Scientist: A phenylalanine at the end of a helix lies amid this nanobody's contacts with its target, a phage ABA sandwich domain-containing protein from Bacillaceae.

The target is: MNKKDRIVREILGWKEHGKNCWYDVEKDAFVHESYFLPEKFMEHAMVIVKKLEMFGVKYRTNGVSIVCFDNAVGTGATLPEAITDAAYALIEDYYSVAENRS

The starting nanobody is: QVQLQESGGGLVQPGGSLRLSCSASGSTISGYIMGWYRQALGKQRELVANIGRGGNTYYIDSVKGRFTISRDNAKNMVYLQMNSLKPEDTAVYFCNARGWPLTSSGDEYNYWGQGTQVTVSS

Predicted starting complex, target first:
Amino acid sequence: MNKKDRIVREILGWKEHGKNCWYDVEKDAFVHESYFLPEKFMEHAMVIVKKLEMFGVKYRTNGVSIVCFDNAVGTGATLPEAITDAAYALIEDYYSVAENRS
Amino acid sequence: QVQLQESGGGLVQPGGSLRLSCSASGSTISGYIMGWYRQALGKQRELVANIGRGGNTYYIDSVKGRFTISRDNAKNMVYLQMNSLKPEDTAVYFCNARGWPLTSSGDEYNYWGQGTQVTVSS
């Protein structure tokens, strides 16, 4: 499962719907994967940012290449890439904290 | 496994204040996003406020400037200070502890209290 699929499923809460398509439960709308390109378009990357902020995750950036979601850091050649990278890093941060045998 | 218990609800006149408390047991809340949701009669449960693991907050527009969410990880408590209350704030208020995935399809990462009634009427 690639980084975008994990972000879509675990942060945005979209459900898989057939080949290369997602169902956005909140909007009751279907989204083909080619219509959601958060590494390319800032408008798509901001969907991720706004969702995370709604859950109290702090968004910080240098505006070009570095993004933090709380203490999780992402980088990229562009701000959309950095946002997507940081969102994936946040996912991994949650699993590393939740790593627990008790 | 986190068990959540709300308290502090009641009847209050418009313009009044209440402070809701949420006591957590079974696990520390430090790793969870904590939140308050509310459900008015005949309506769907809606978010009111969230507070992240690092203390950053989010509020829906209708409560901004009037409500304040806070957490005390040492006491395993979450609070909602509600000021300038309006009749439209009348609802059952629920405490929530949210782990990962952020948007859930199961119970193991999303815990709810039983709710406390807030009624705002003249």

How should I read the results?

Colleague: Structures and outcomes alike are computed, with each modelled interface assessed and nothing measured. Numbering runs sequentially along each chain, without an antibody scheme. That phenylalanine is the target's Phe55. Mutations are always in the binder, and each design is compared with the running best.

Scientist: What about isoleucine in place of Gly31, histidine in place of Trp100 and glycine in place of Leu102? In CDR1, Gly31 grazes target Tyr94. In CDR3, Trp100 hydrogen-bonds to target Glu10 and lies against Ile11, Leu90, Ile91, Tyr94 and Tyr95, while Leu102 touches Phe55 and pairs backbones with Glu10.

Colleague: This is a better predicted binder and becomes the running best. The pose shifts: His100 hydrogen-bonds to Glu10 and Tyr95, Gly102 keeps the backbone bond, and binder Pro101 settles against target Ile11, Phe55 and Tyr94. Ile31 finds no steady partner. Smaller neighbours may let the proline nestle in, but no single mutation can be credited.

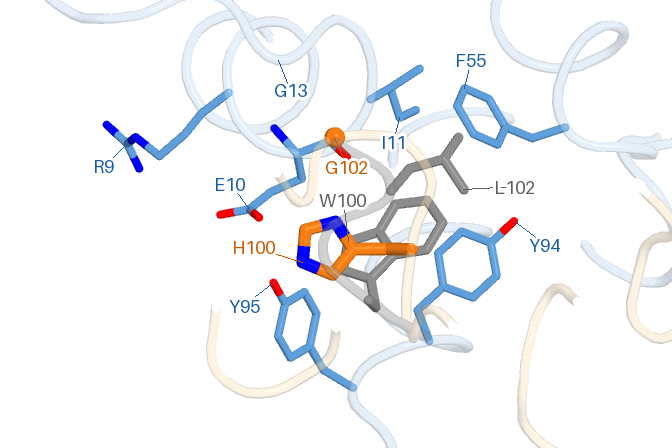
Histidine replacing Trp100 and glycine replacing Leu102 near target Glu10, Phe55 and Tyr95, with old side chains gray, new ones orange and target residues blue. These views use one predicted model apiece and draw its polar contacts as dashes; only those that persist from model to model count as bonds in the text.

Scientist: And alanine in place of Gly52, a CDR2 residue that brushes target Phe55 and Gly56?

Colleague: That is predicted to impair binding severely. Ala52 rests against Gly56, and binder Asp107 gains a salt bridge to target Lys15. Those contacts don't explain the loss; perhaps the loop needs glycine's flexibility.

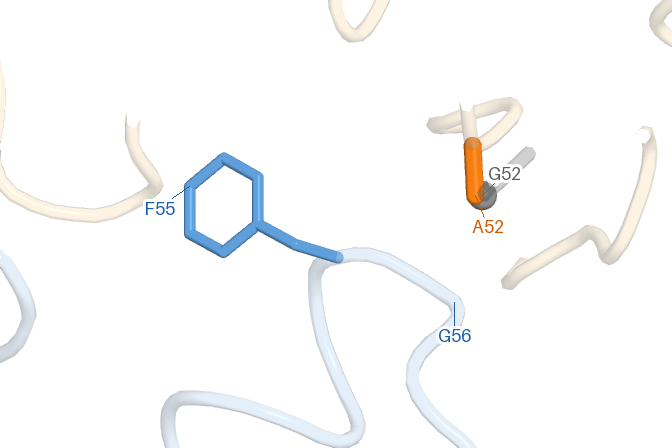
Alanine replacing Gly52, beside target Phe55 and Gly56.

Scientist: Take lysine in place of Asn56, leucine in place of Tyr58 and glutamine in place of His100. Asn56 touches target Gly56 and Lys58, Tyr58 covers target Glu53 and Met54, and His100 bonds to Glu10 and Tyr95.

Colleague: The design is a far poorer predicted binder, with no reliable pose. Losing either ring could matter, as could bringing like charges together, but these effects can't be separated.

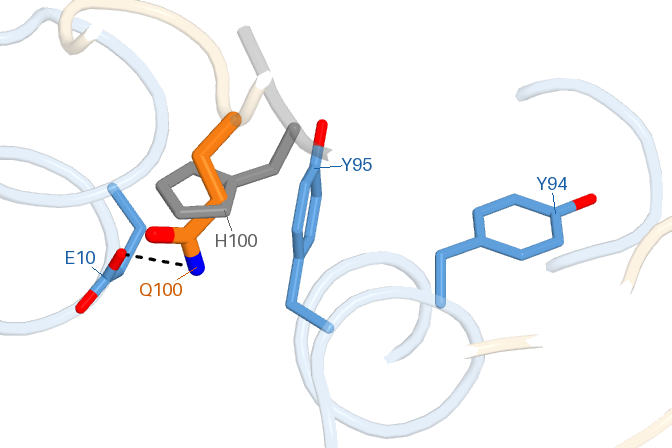
Glutamine replacing His100, with target Glu10, Tyr94 and Tyr95.

Scientist: How about alanine in place of Ile33, methionine in place of Tyr58 and tyrosine in place of Gly102? Ile33 contacts target Phe55 and Tyr94, Tyr58 meets Glu53 and Met54, and Gly102 bonds to Glu10.

Colleague: Together they are predicted to impair binding greatly. No trustworthy arrangement emerges, so thinner hydrophobic packing and a crowded CDR3 are only possibilities.

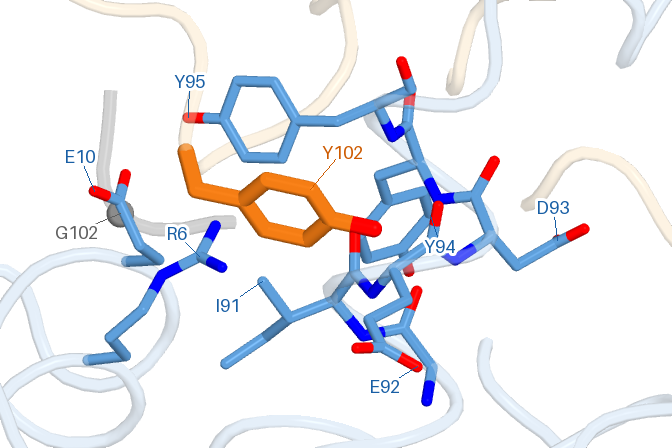
Tyrosine replacing Gly102, overlaid on the earlier pose near target Arg6, Glu10 and Tyr94.

Scientist: Suppose we have glycine in place of Ser30, which has no steady contact, and histidine in place of Gly102, the backbone partner of target Glu10?

Colleague: A poorer predicted binder results. Gly30 also has no steady contact. His102 touches Glu10 without the backbone bond, His100 loses its bond to that backbone, and Pro101 leaves target Ile11. The added bulk may displace CDR3, though Gly30 could contribute.

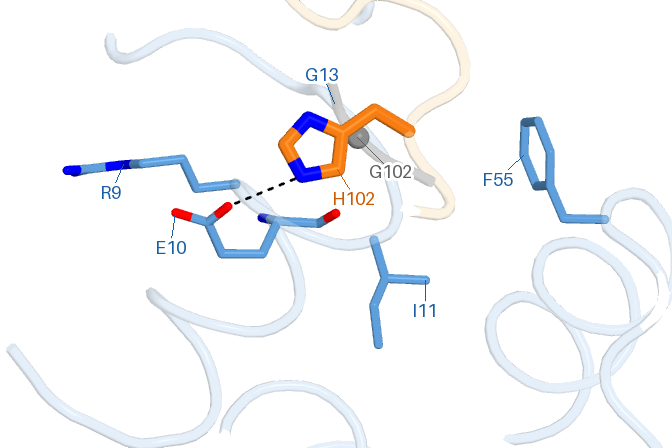
Histidine replacing Gly102, near target Arg9, Glu10 and Ile11.

Scientist: What does lysine in place of Tyr58 do alone? The tyrosine lies across target Glu53 and Met54.

Colleague: It is predicted to impair binding sharply, leaving no dependable pose. A flat aromatic face probably suits that surface better than a flexible chain, which would also fit the designs carrying leucine and methionine there.

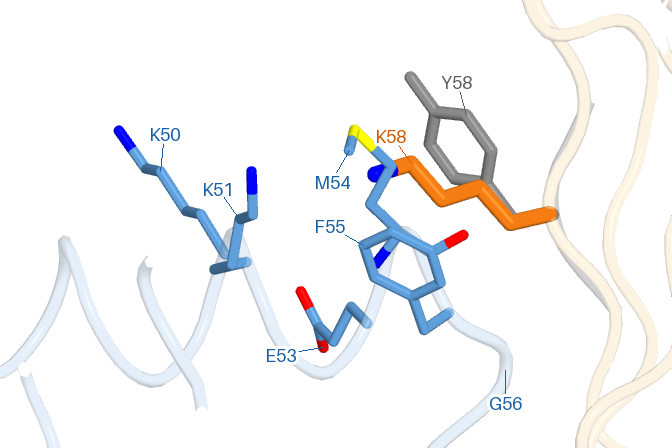
Lysine replacing Tyr58, overlaid on the earlier pose near target Glu53 and Met54.

Scientist: Consider alanine in place of Gly52, proline in place of Arg53 and phenylalanine in place of His100. Gly52 skims target Phe55 and Gly56, Arg53 forms a salt bridge with target Asp93, and His100 bonds to Glu10 and Tyr95.

Colleague: That makes a much poorer predicted binder, and its placement is uncertain. Ala52 is already costly alone, and neither proline nor phenylalanine can supply the old side chains' polar interactions.

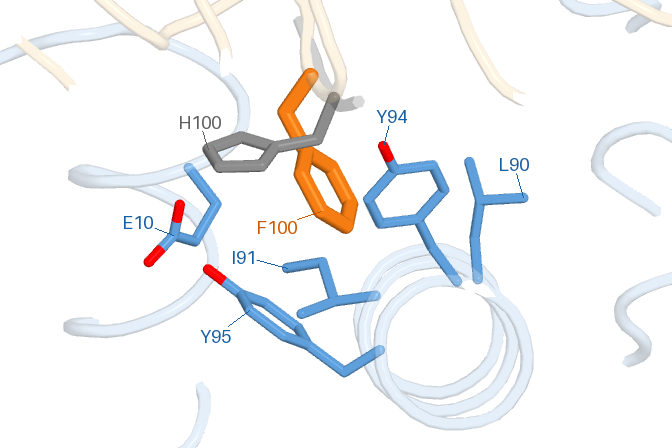
Phenylalanine replacing His100, among target Glu10, Leu90, Tyr94 and Tyr95.

Scientist: What about glutamate in place of Asn56, which touches target Gly56 and Lys58, and leucine in place of Gly99, which hardly reaches target Tyr94?

Colleague: The pair is predicted to improve binding, and both join the running best. Leu99 lies against Tyr94, Tyr95 and Ala98 on the target helix, plausibly burying more nonpolar surface. Glu56 keeps the old contacts, and its charge may suit Lys58, though no salt bridge appears. Either mutation could be responsible.

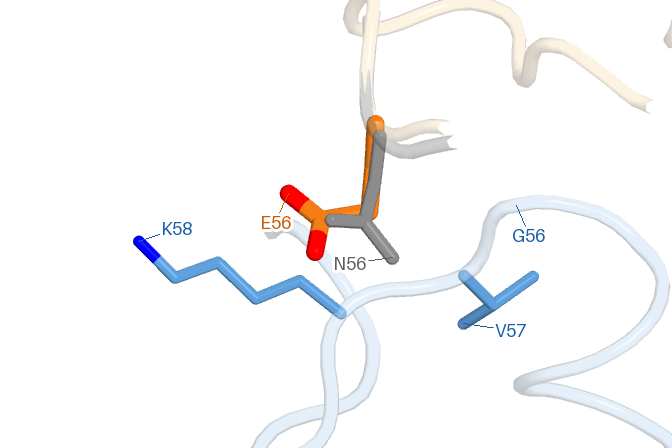
Glutamate replacing Asn56, beside target Gly56, Val57 and Lys58.

Scientist: And glutamate in place of Tyr109, a CDR3 residue resting on target Ala98?

Colleague: This better predicted binder takes over as the running best. Glu109 forms a salt bridge with target Arg101, and binder Tyr32 gains a hydrogen bond to the same arginine. Pairing charges there seems worth more than a ring against alanine.

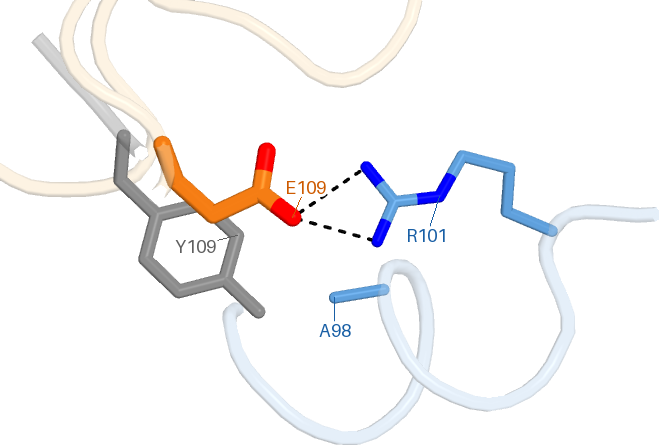
Glutamate replacing Tyr109, with target Ala98 and Arg101.

Scientist: How does aspartate in place of Gly52 fare, given the glycine's faint contact with target Phe55 and Gly56?

Colleague: It is a far poorer predicted binder. Asp52 has no steady partner, and the pose moves. Binder Thr103 gains backbone bonds to target Ile11 and Gly13, but Ile31 and Tyr32 lose target Arg101. Again, position 52 may not accommodate a side chain.

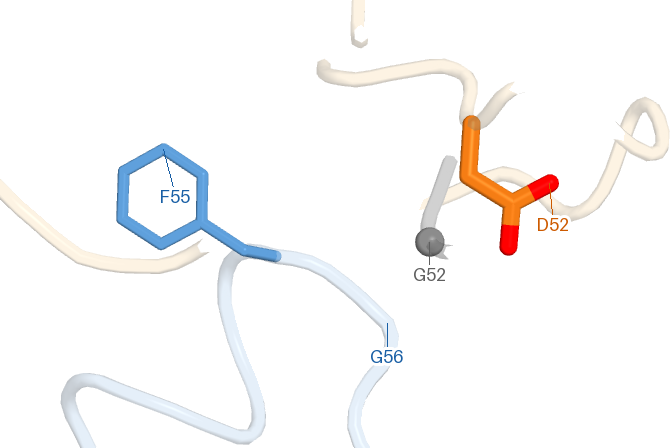
Aspartate replacing Gly52, near target Phe55 and Gly56.

Scientist: Now take aspartate in place of Ser27, lysine in place of Arg53 and leucine in place of Arg98. Ser27 grazes target Arg101, Arg53 pairs with Asp93 and leans on Tyr94, and Arg98 touches Phe55.

Colleague: They are predicted to impair binding heavily. The nanobody shifts, putting Leu98 against target Thr61 and Ile66, while Asp27 and Lys53 hold nothing steadily. Leu99 leaves the target tyrosines. One or both arginines may help set the orientation.

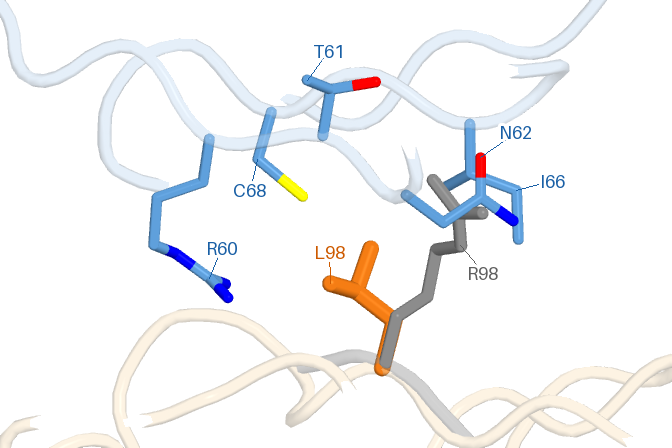
Leucine replacing Arg98 near target Thr61 and Ile66, with the old binder overlaid on the new pose.

Scientist: What of histidine in place of Gly52, at that same light contact with target Phe55 and Gly56?

Colleague: The design is a much poorer predicted binder. His52 reaches target Gly56, Val57 and Asp70 and hydrogen-bonds to Tyr94, so the contacts alone don't account for it. With alanine and aspartate, it suggests a need for glycine's small size or backbone freedom.

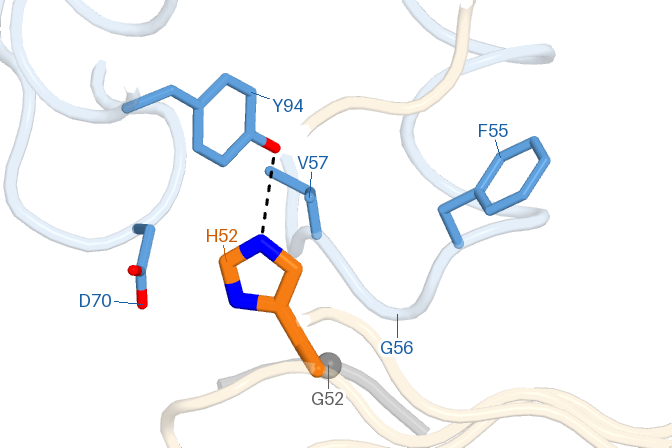
Histidine replacing Gly52, among target Gly56, Val57, Asp70 and Tyr94.

Scientist: And leucine in place of Pro101, which sits against target Ile11, Phe55 and Tyr94?

Colleague: That is predicted to impair binding greatly. Leu101 keeps those partners and adds target Leu52 and Leu90, but binder Leu99 loses Tyr94 and Tyr95, and His100 loses its bond to the Glu10 backbone. Proline's rigid ring probably holds its neighbours in position.

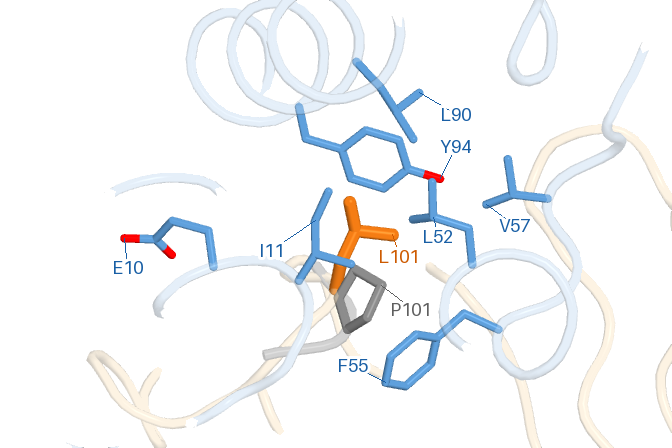
Leucine replacing Pro101, among target Ile11, Leu52, Phe55, Leu90 and Tyr94.

Scientist: What happens with tyrosine in place of Asn50? This CDR2 asparagine hydrogen-bonds to the backbone of target Met54 and touches Phe55.

Colleague: We get a poorer predicted binder. Tyr50 still meets Phe55, but the hydrogen bond goes, as does Leu99's contact with target Tyr95. A short amide seems better suited to that backbone.

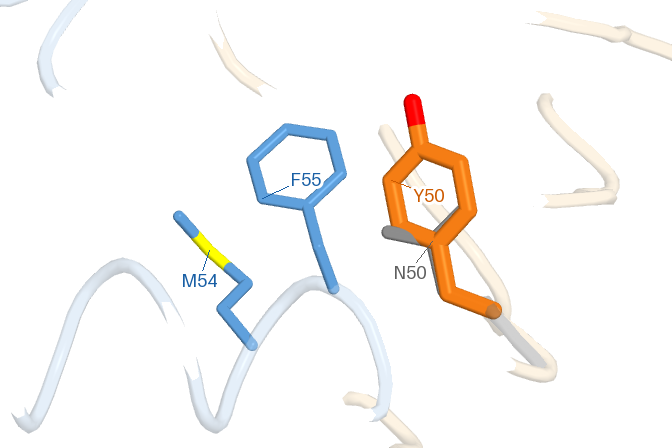
Tyrosine replacing Asn50, beside target Met54 and Phe55.

Scientist: How about leucine in place of Gly102, restoring the starting residue where glycine pairs backbones with target Glu10?

Colleague: It is predicted to impair binding severely. Leu102 only skims Glu10 and Ile11. Binder Ser104 picks up Glu10, but positions 100 and 102 lose their bonds to its backbone, and Leu99 leaves the tyrosines. Leucine makes the backbone bond in the starting design, so the preference for glycine probably belongs to the remodelled loop.

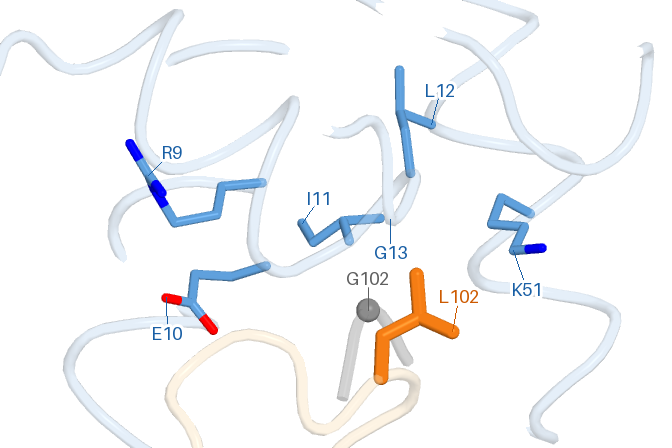
Leucine replacing Gly102, near target Glu10, Ile11 and Gly13.

Scientist: And phenylalanine in place of Arg53 with glutamate in place of Pro101? Arg53 pairs with target Asp93, and Pro101 touches Ile11, Phe55 and Tyr94.

Colleague: This is a far poorer predicted binder, without a credible pose. Removing a salt bridge and putting charge into a hydrophobic patch could each be to blame.

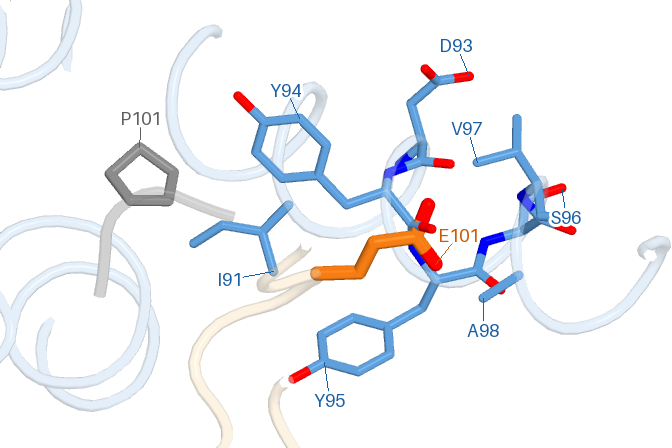
Glutamate replacing Pro101, overlaid on the earlier pose near target Asp93, Tyr94 and Tyr95.

Scientist: Which design is best overall?

Colleague: The one carrying Ile31, Glu56, Leu99, His100, Gly102 and Glu109. It is a far better predicted binder than the start, with a confidently modelled interface in which Ile31 now touches target Val97 and Arg101.

Its sequence is: QVQLQESGGGLVQPGGSLRLSCSASGSTISIYIMGWYRQALGKQRELVANIGRGGETYYIDSVKGRFTISRDNAKNMVYLQMNSLKPEDTAVYFCNARLHPGTSSGDEENYWGQGTQVTVSS

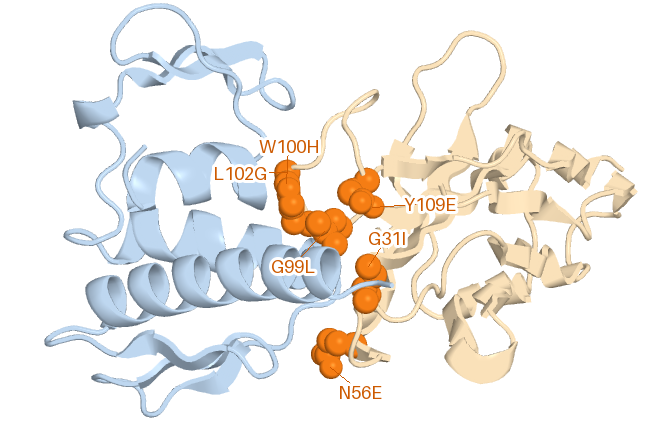
The final complex, with the target pale blue, the binder pale orange and side chains differing from the start as orange spheres.

Scientist: So what does this target want from a binder?

Colleague: The predictions favor close packing around target Phe55 and Tyr94, supplied by binder Ile33, Leu99 and a rigid Pro101. They favor an aromatic Tyr58 over target Met54, and hydrogen bonds from Asn50 to the Met54 backbone and from His100 and Gly102 to target Glu10. Complementary charges flank this core: binder Arg53 with target Asp93, and binder Glu109 with target Arg101. The support for Ile33, Arg53, Leu99 and His100 comes from contacts and combined mutations, so it is less direct. The predictions disfavor side chains at 52, bulk at 50 or 102, and replacing Tyr58 or Pro101, even where a substitute touches more of the target.